Cyanophycinase is an enzyme that degrades the storage polymer cyanophycin, and the target here comes from Candidatus Aminicenantes bacterium RBG_13_59_9. The site is a largely hydrophobic set of strands bordered by polar loop residues, and the binder is an antibody Fv.

Target sequence: MEGLGFLKTAIIDQHFATRKRHNRLISLVAEHPRLLGIGIDEETAIVVGPDDQFEVIGNRNVIVYDASDATVTVTPAKAVGFHGMKMHVLLAGDRFDLERREAVR

Starting design: VH: EVQLQQSGAELVRAGSSVKMSCKASGYTFTDWGINWVKQRPGQGLEWIGYIDPDNGETKYNEKFKGKTTLTVDKSSSTAYMQLRSLTSEDSAVYFCARTLAIGSPGLSGYWGQGTTLTVSS VL: DIQMTQTTSSLSASLGDRVTISCRASQDVSKFLNWYQQKPDGTVSLLIYYANKLFSGVPSRFSGSGSGTDYSLTISNLEQEDIATYFCQQSLKLPATFGGGTKLEIK

The predicted pose of the binder on its target:
């Protein structure tokens, strides 16, 4: 699928909010609840360092979905339900720890 | 340590094709895109295109679309660039470079040493 | 395509000097502006990304600034190893275009 990529611990979706791809990423996280879902908007990027942290650069946001502690249900009609999913909305200068699944302050 | 090792210098006839390689080590090859950059003698740098090694998806500078094919071999962690219908304008050094960022694929954090191509008439 | 212009094609300076190399984009690149160094042996390396962020292992005498369409690279306390050609590049939009380069020589 255009705009999707994988890091060892995450599903990456680019052009995210501009292309209204939130539901696509949520569905992929439901299929792979041990992976983070990371949506990167246009004019926005993440720089991933050797410490498994990334920093946001650019004009828009990065959204992180973390279903690692969530209860996930997928119906036969392929509707997806989550209880207890975490969402982070990150802006330029913010850092995120991929291993700890937390924003870095 | 991230390293990109490019294949050796090439001398080829005009009208033929050439395929050069860029072998990556020191990181997970499929996690990071590869850019290709051209430098003609005594001139600046020109972005050719980009390949995502995970799915083989490519983006080309329009100037190079009919000239260039980018591919990867995941099993050998190697990216390839093929140039076809060679002319003297294709004589240059060609670099491969790994991206530093996701969302800004042209940002080239780690560079190969370059492959010199000489096209003879 | 976004055109990148480095109006100074070559520059001479003395050891210990501070130099500034300019780069102009044909449209706003929103700090997606990177600087590369090419040594005389042809090797290329990243110095600065996102206008002012120093890449790992790069000496702190290198710094970047700018926004919008106007950007610059500053090298303080020039050293012999800084003999190189310096290129700006925008990475906001593809194709990720480079400036024409500025060759720095130490006199």
């Amino acid at each position: 699928m255009e705009g999707l990529g994988f890091l060892k611990t995450a599903i990456i979706d680019q052009h995210f909010a501009t292309r209204k791809r939130h539901n696509r990423l949520i569905s992929l996280v439901a299929e792979h609840p041990r992976l983070l879902g990371i949506g990167i908007d246009e004019e926005t990027a993440i720089v991933v360092g050797p410490d498994d942290q990334f920093e946001v650069i650019g004009n828009r946001n990065v959204i992180v979905y973390d279903a690692s502690d969530a209860t996930v249900t997928v119906t036969p009609a392929k509707a997806v339900g989550f209880h207890g999913m975490k969402m982070h909305v990150l802006l330029a200068g913010d850092r995120f720890d991929l291993e700890r699944r937390e924003a870095v302050r | 340590e991230v390293q990109l090792q490019q294949s050796g210098a090439e001398l080829v006839r005009a009208g033929s094709s050439v395929k050069m390689s860029c072998k990556a080590s020191g990181y997970t090859f499929t996690d990071w895109g590869i850019n290709w950059v051209k430098q003609r003698p005594g001139q600046g740098l020109e972005w050719i295109g980009y390949i995502d090694p995970d799915n083989g998806e490519t983006k080309y500078n329009e100037k190079f679309k009919g000239k260039t094919t980018l591919t990867v071999d995941k099993s050998s962690s190697t990216a390839y660039m093929q140039l076809r219908s060679l002319t003297s304008e294709d004589s240059a050094v060609y670099f491969c470079a790994r991206t530093l960022a996701i969302g800004s694929p042209g940002l080239s954090g780690y560079w190969g040493q370059g492959t010199t191509l000489t096209v003879s008439s | 395509d976004i055109q990148m212009t480095q109006t100074t094609s070559s520059l001479s300076a003395s050891l210990g000097d501070r130099v500034t190399i300019s780069c102009r984009a044909s449209q706003d690149v929103s700090k997606f502006l990177n600087w590369y160094q090419q040594k005389p042996d042809g090797t290329v390396s990243l110095l600065i990304y996102y206008a002012n962020k120093l890449f790992s292992g790069v000496p702190s005498r290198f710094s970047g600034s700018g926004s919008g369409t106007d950007y610059s690279l500053t090298i303080s306390n020039l050293e012999q190893e800084d003999i190189a050609t310096y290129f700006c590049q925008q990475s906001l939009k593809l194709p990720a275009t480079f400036g024409g380069g500025t060759k720095l020589e130490i006199k």

Residues are numbered sequentially along each chain, and antibody residues are marked heavy or light. All structures and binding changes are computed, not measured: they reflect how favorable each variant's interface is predicted to be.

In the starting design, our first reference, heavy Ile102 in CDR-H3 lies against target Leu7, Ile12, Gln14, Ile40 and Ile46, and pairs its backbone with that of Ile46. The light chain covers target Glu43, Thr44 and Ile57 through Asn59.

## Variant 1

Heavy p.Asp31Pro, p.Asn55Arg and p.Ala101Arg cause a large predicted loss. In the reference, heavy Asp31 touches target Leu7 and heavy Ala101 rests on target Val47, while heavy Asn55 has no steady partner. A long, charged arginine may fit poorly against valine, but the variant cannot be placed reliably on the target, so this remains an inference.

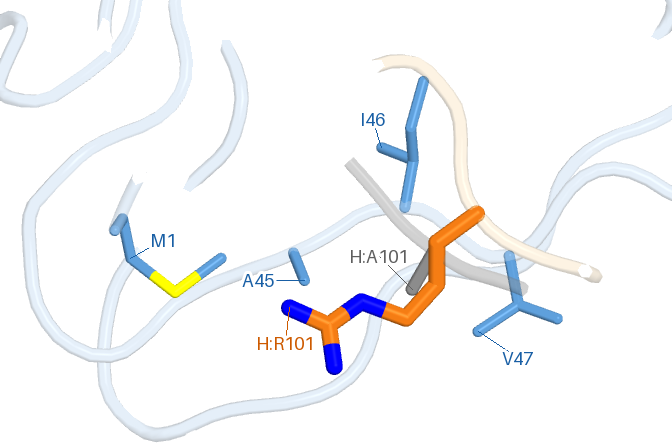
Heavy p.Ala101Arg near target Ala45, Ile46 and Val47, with the old side chain gray, the new one orange and target residues blue. Each close-up shows one of several predicted models, with close polar atoms joined by dashes; some don't hold up in repeat predictions, and the text doesn't count them.

## Variant 2

With heavy p.Ser104Ala and light p.Ser30Arg and p.Phe32Trp, predicted binding is improved. In CDR-L1, light Ser30 offers only a hydrogen bond to target Asn59; arginine still engages that residue and adds a salt bridge to target Glu43. Light Trp32 keeps the phenylalanine's packing and adds hydrogen bonds to target Asn59 and the Glu43 backbone.

These polar additions probably explain the gain, since heavy residue 104 only grazes target Ala45 in either form. This variant becomes the reference.

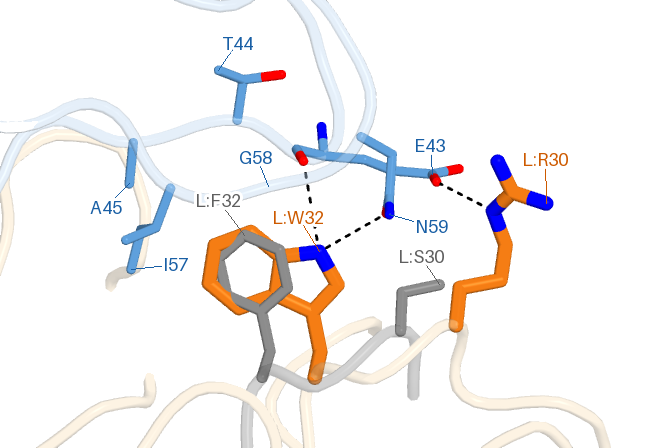
Light p.Phe32Trp and p.Ser30Arg with target Glu43, Thr44, Ile57, Gly58 and Asn59.

## Variant 3

Combining heavy p.Asp31Asn and p.Ala101Ser with light p.Arg30Asn and p.Leu92Tyr makes the modelled interaction much weaker. Neutral light Asn30 gives up the salt bridge to target Glu43, heavy Asn31 loses target Leu7, and heavy Ser101 brings a hydroxyl to the nonpolar target Val47. A new hydrogen bond from light Tyr92 to target Glu43 apparently cannot compensate.

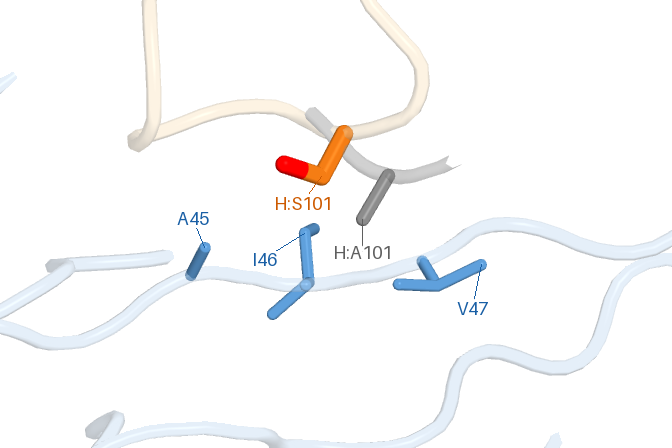
Heavy p.Ala101Ser beside target Ala45, Ile46 and Val47.

## Variant 4

Light p.Tyr50Asp, p.Lys53Arg and p.Leu92Ala are predicted to destabilize the complex severely. In the reference, light Tyr50 in CDR-L2 covers target Ile57 and Gly58, light Lys53 pairs with target Glu55, and light Leu92 leans on target Glu43. The new arrangement is too uncertain to interpret, although replacing an aromatic ring with an acid near target Glu55 could both cost packing and introduce repulsion.

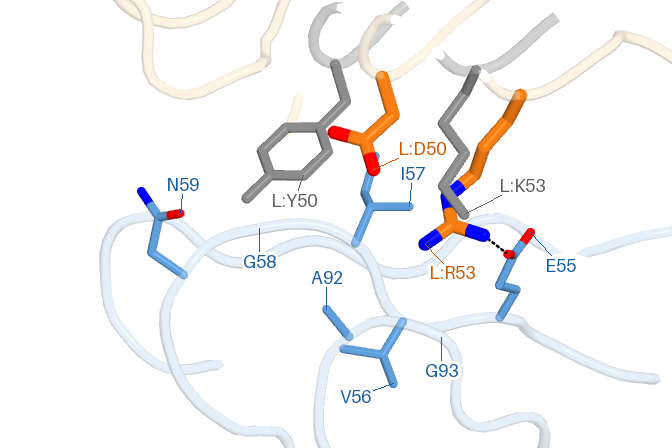
Light p.Lys53Arg and p.Tyr50Asp with target Glu55 through Asn59.

## Variant 5

Predicted binding is greatly reduced by heavy p.Ile102Met and p.Leu107Pro with light p.Trp32Leu and p.Tyr50Gln. Heavy Met102 keeps the backbone pairing but loses target Ile40. Light Leu32 retains only target Ile57, and light Gln50 contacts target Val47 and Glu55 instead of the Gly58 loop. The antibody shifts, and the salt bridge to target Glu43 breaks, suggesting that the aromatic rings help hold it in register.

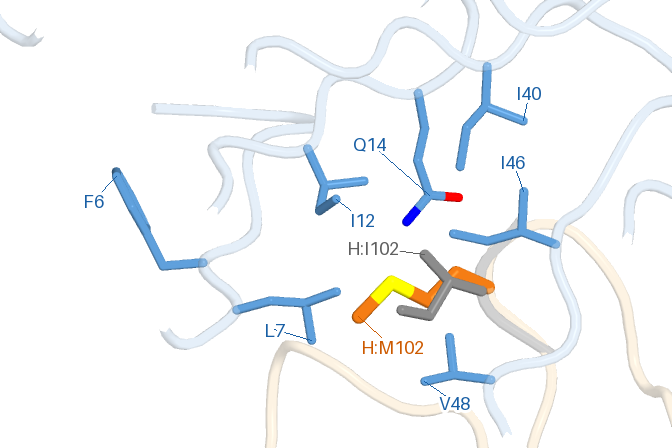
Heavy p.Ile102Met among target Leu7, Ile12, Ile40 and Ile46.

## Variant 6

Heavy p.Ala101Thr and p.Ile102Leu, together with light p.Tyr50Arg, give a large predicted loss. Leucine is as big as isoleucine but branches differently, and heavy Leu102 misses target Leu7 and Ile40. Heavy Thr101 trades target Val47 for Ala45 and Ile46. Light Arg50 preserves the tyrosine's packing without its hydrogen bonds, so both chains may contribute to the loss.

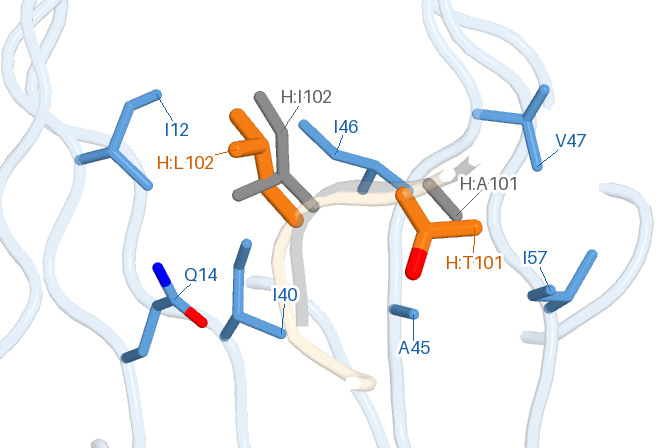
Heavy p.Ile102Leu and p.Ala101Thr with target Ile12, Ile40, Ala45, Ile46 and Val47.

## Variant 7

After heavy p.Trp32Tyr and light p.Arg30Ser and p.Asn52Ser, predicted binding is essentially unchanged. Heavy Tyr32 only brushes target Val48, against which the larger tryptophan packs, and light position 52 has no steady contact either way. Light Ser30 surrenders the salt bridge to target Glu43. The contacts do not explain why these losses are tolerated. Variant 2 remains the reference.

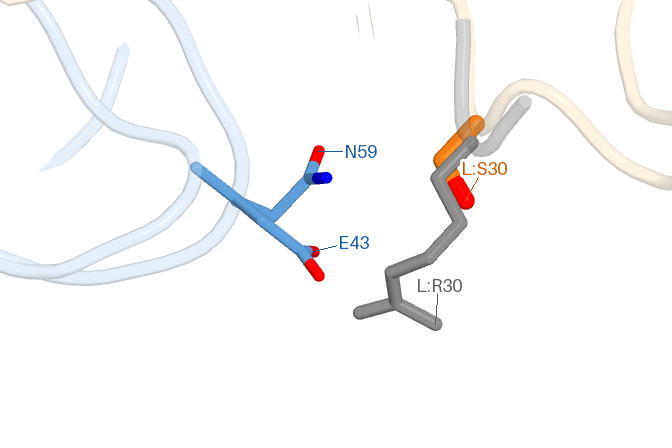
Light p.Arg30Ser near target Glu43 and Asn59.

## Variant 8

The modelled interaction gets far weaker with heavy p.Asp31Val, p.Ala101Phe and p.Gly103Ile plus light p.Leu92Asn. In the reference, small residues flank heavy Ile102: heavy Ala101 meets target Val47, and the backbone of heavy Gly103 hydrogen-bonds to target Gln14. Enlarging both may keep CDR-H3 from seating, though no dependable binding geometry emerges to confirm it.

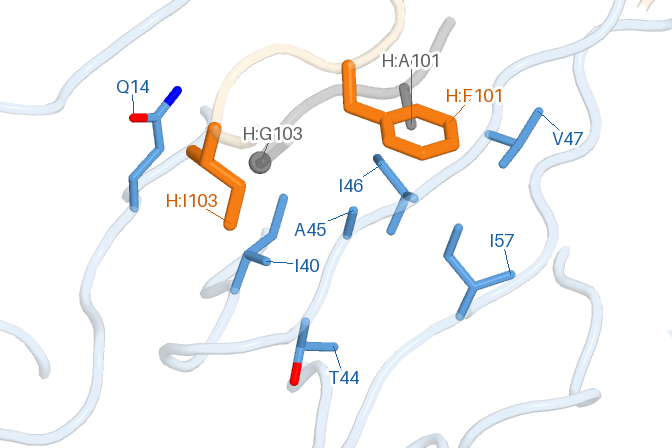
Heavy p.Gly103Ile and p.Ala101Phe with target Gln14, Ile40 and Thr44 through Val47.

## Variant 9

Heavy p.Ile102Val and p.Leu107Gln with light p.Tyr50Arg sharply reduce predicted binding. The shorter heavy Val102 touches target Phe6 but loses Leu7 and Ile12, while heavy Gln107 gives up a marginal contact with target Ile57. Light Arg50 again lacks the tyrosine's hydrogen bonds and now rests only on target Gly58. Poorer coverage of the hydrophobic strands is a plausible cause.

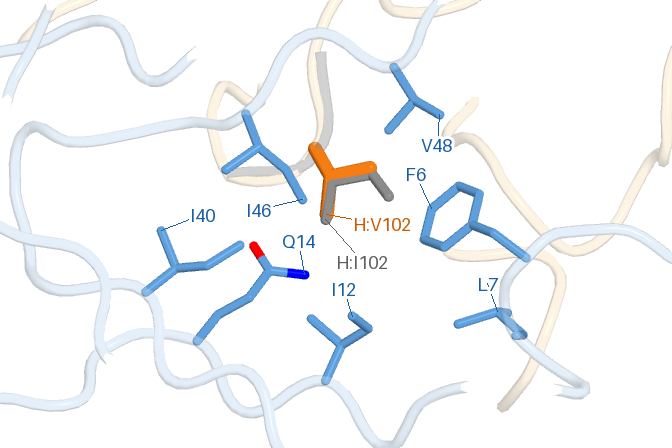
Heavy p.Ile102Val among target Phe6, Leu7, Ile12, Ile40 and Ile46.

## Variant 10

Heavy p.Asp31Phe and p.Ala101Ser, joined by light p.Tyr49Phe and p.Leu92Pro, are predicted to destabilize the complex strongly. Most of these positions keep their partners, but light Pro92 no longer reaches target Glu43. That change seems small for so large an effect. Proline may also distort CDR-L3, and heavy Ser101 again puts a polar group beside target Val47.

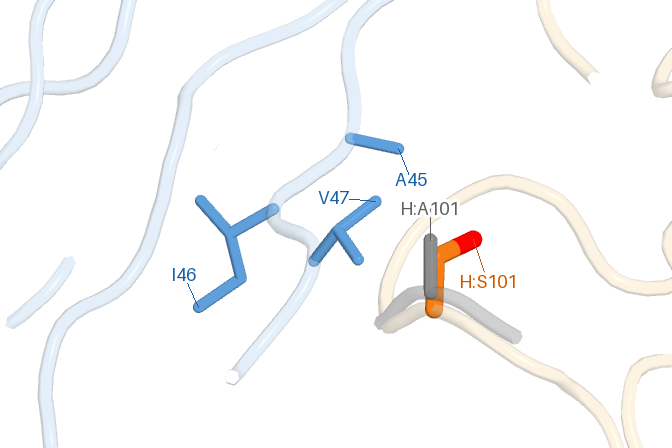
Heavy p.Ala101Ser with target Ala45, Ile46 and Val47.

## Variant 11

Heavy p.Leu100Ile, p.Gly103His and p.Ala104Leu with light p.Arg30Lys produce a large predicted loss. Heavy His103 actually gains packing, along with hydrogen bonds to the backbone of target Asp41 and Thr44, and light Lys30 preserves the salt bridge. However, hydrogen bonds disappear between heavy residue 103 and target Gln14, light residue 30 and target Asn59, and light Trp32 and target Glu43. Accommodating the added bulk may cost more than its contacts return.

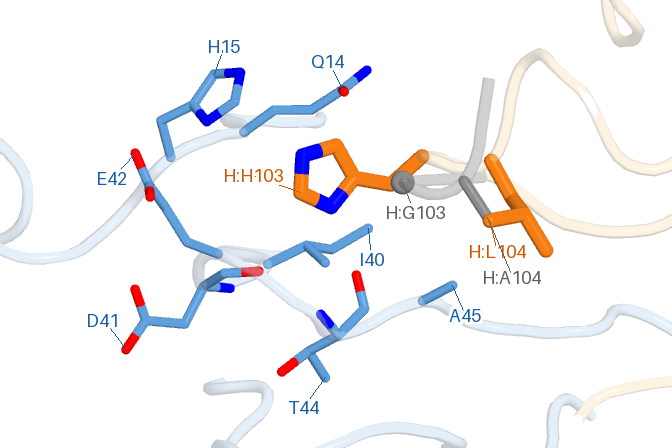
Heavy p.Gly103His and p.Ala104Leu near target Gln14, Ile40, Asp41, Thr44 and Ala45.

## Variant 12

Heavy p.Trp32Tyr, p.Gly33Leu and p.Asp54Phe with light p.Lys31Gly yield a predicted gain. In CDR-H2, heavy Asp54 has no steady partner, whereas phenylalanine reaches target Phe6. This aromatic contact extends the hydrophobic interface and is the likeliest contributor, although no variant isolates it. Heavy Tyr32 only skims target Val48, and heavy Leu33 and light Gly31 make no lasting contact. All four mutations pass into the new reference.

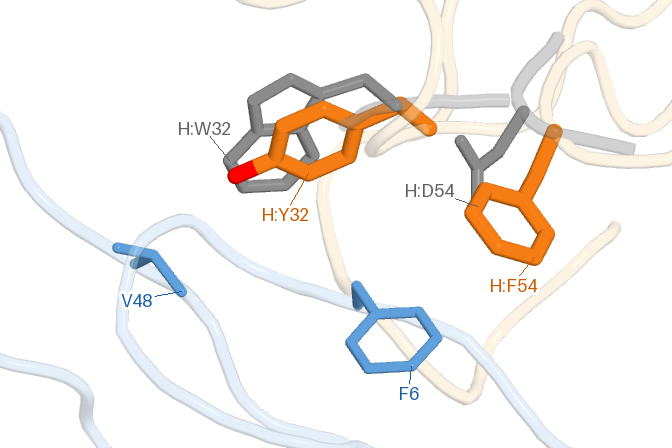
Heavy p.Asp54Phe and p.Trp32Tyr with target Phe6 and Val48.

## Variant 13

With heavy p.Tyr32Met and light p.Arg30Gln and p.Tyr49Ala, predicted binding is reduced. Light Gln30 keeps a backbone hydrogen bond to target Asn59 but has no charge to pair with target Glu43. Truncating light Tyr49, a framework residue, removes its packing against target Ile57, and heavy Met32 loses the faint contact with target Val48. Any of these could contribute.

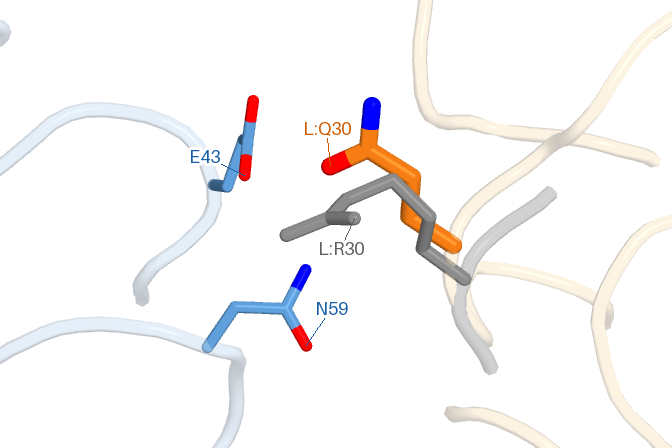
Light p.Arg30Gln beside target Glu43 and Asn59.

## Variant 14

Light p.Arg30Ser, p.Gly31Lys and p.Phe55His make the modelled interaction weaker. Light Ser30 loses the salt bridge to target Glu43 and the hydrogen bond to target Asn59, while the other positions have no steady contact before or after. Because the same serine is tolerated in variant 7, its cost may depend on context, or the accompanying mutations may act indirectly.

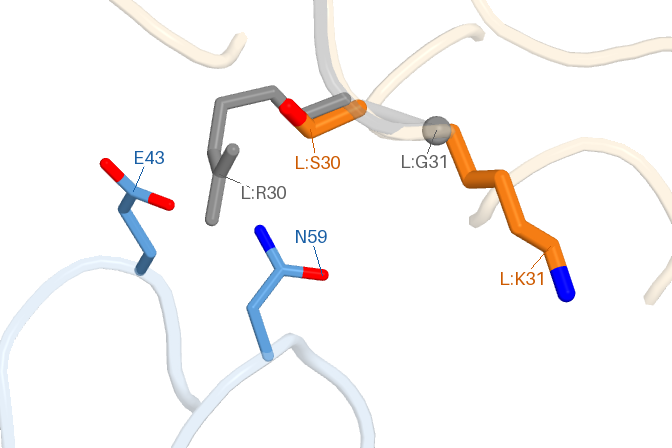
Light p.Arg30Ser and p.Gly31Lys near target Glu43 and Asn59.

## Variant 15

Heavy p.Asp31Thr and p.Gly103Val plus light p.Tyr49Lys bring a large predicted loss. In the reference, heavy Gly103 sits just within reach of target Gln14, Thr44 and Ala45, where a branched side chain may lack room. Lysine also introduces charge where light Tyr49 meets the hydrophobic target Ile57. Both explanations are tentative, as the antibody's position is unresolved.

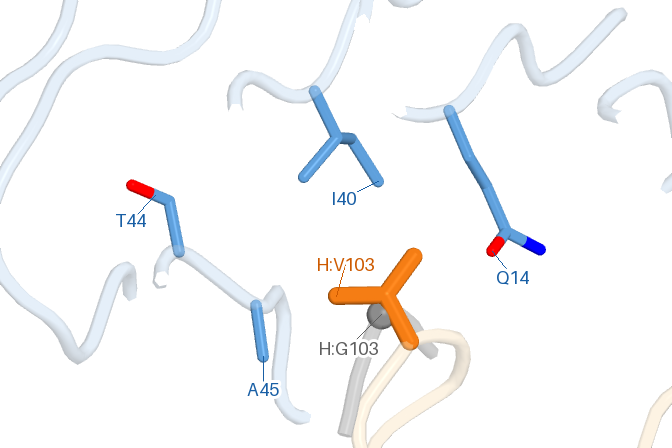
Heavy p.Gly103Val with target Gln14, Ile40, Thr44 and Ala45.

## Variant 16

When heavy p.Tyr32Trp and p.Leu107Ile accompany light p.Arg30Trp, predicted binding is greatly reduced. Heavy Trp32 regains packing against target Val48, but light Trp30 forfeits the salt bridge and scarcely reaches target Asn59. Light Trp32 and Tyr50 also lose their hydrogen bonds to target Glu43 and Asn59, respectively, suggesting that the bulky ring disturbs the neighboring polar network. The reference is retained.

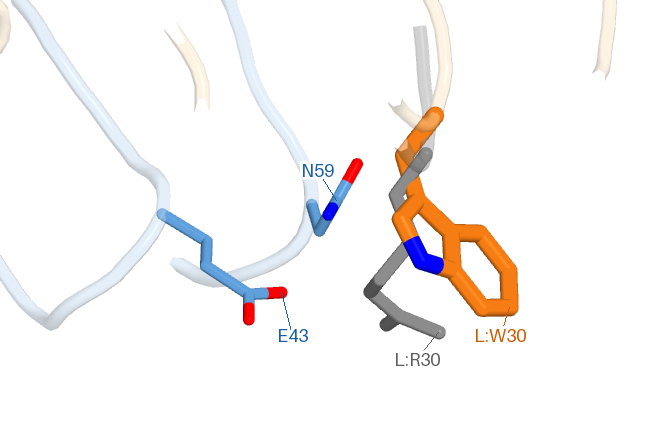
Light p.Arg30Trp beside target Glu43 and Asn59.

## The resulting design

Variant 12 is the best design overall, with predicted binding greatly improved over the start. It carries heavy p.Trp32Tyr, p.Gly33Leu, p.Asp54Phe and p.Ser104Ala, and light p.Ser30Arg, p.Lys31Gly and p.Phe32Trp.

Final design: VH: EVQLQQSGAELVRAGSSVKMSCKASGYTFTDYLINWVKQRPGQGLEWIGYIDPFNGETKYNEKFKGKTTLTVDKSSSTAYMQLRSLTSEDSAVYFCARTLAIGAPGLSGYWGQGTTLTVSS VL: DIQMTQTTSSLSASLGDRVTISCRASQDVRGWLNWYQQKPDGTVSLLIYYANKLFSGVPSRFSGSGSGTDYSLTISNLEQEDIATYFCQQSLKLPATFGGGTKLEIK

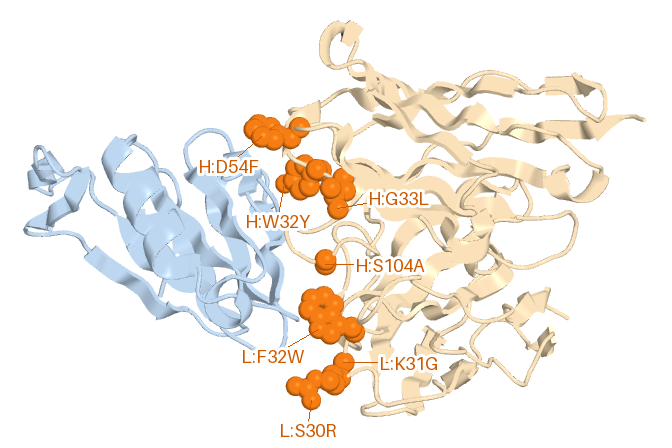
The final complex, with the target pale blue, the antibody pale orange and side chains that differ from the start as orange spheres.

Because the mutations come in groups, preferences at single positions are inferences. On the heavy chain, the predictions favor Ile102 against target Leu7, Ile40 and Ile46, with its backbone paired to Ile46 and with small neighbors, heavy Ala101 and Gly103. Nonpolar heavy Leu100 on target Val47 and aromatic heavy Phe54 on target Phe6 extend this core.

On the light chain, they favor hydrogen-bonding aromatics, Trp32 and Tyr50, over target Ile57 and the adjacent loops. Light Tyr49 and Leu92 add packing, while positive light Arg30 and Lys53 meet target Glu43 and Glu55, although the arginine is dispensable in one combination.

The changes to avoid are those that repeatedly accompany large predicted losses: bulk or polarity at heavy 101, a bulky side chain at heavy 103, and replacement of heavy Asp31, Ile102 or Leu107, or of light Tyr50 or Leu92. Overall, the predictions favor preserving the close-fitting hydrophobic center and adding complementary contacts around its rim.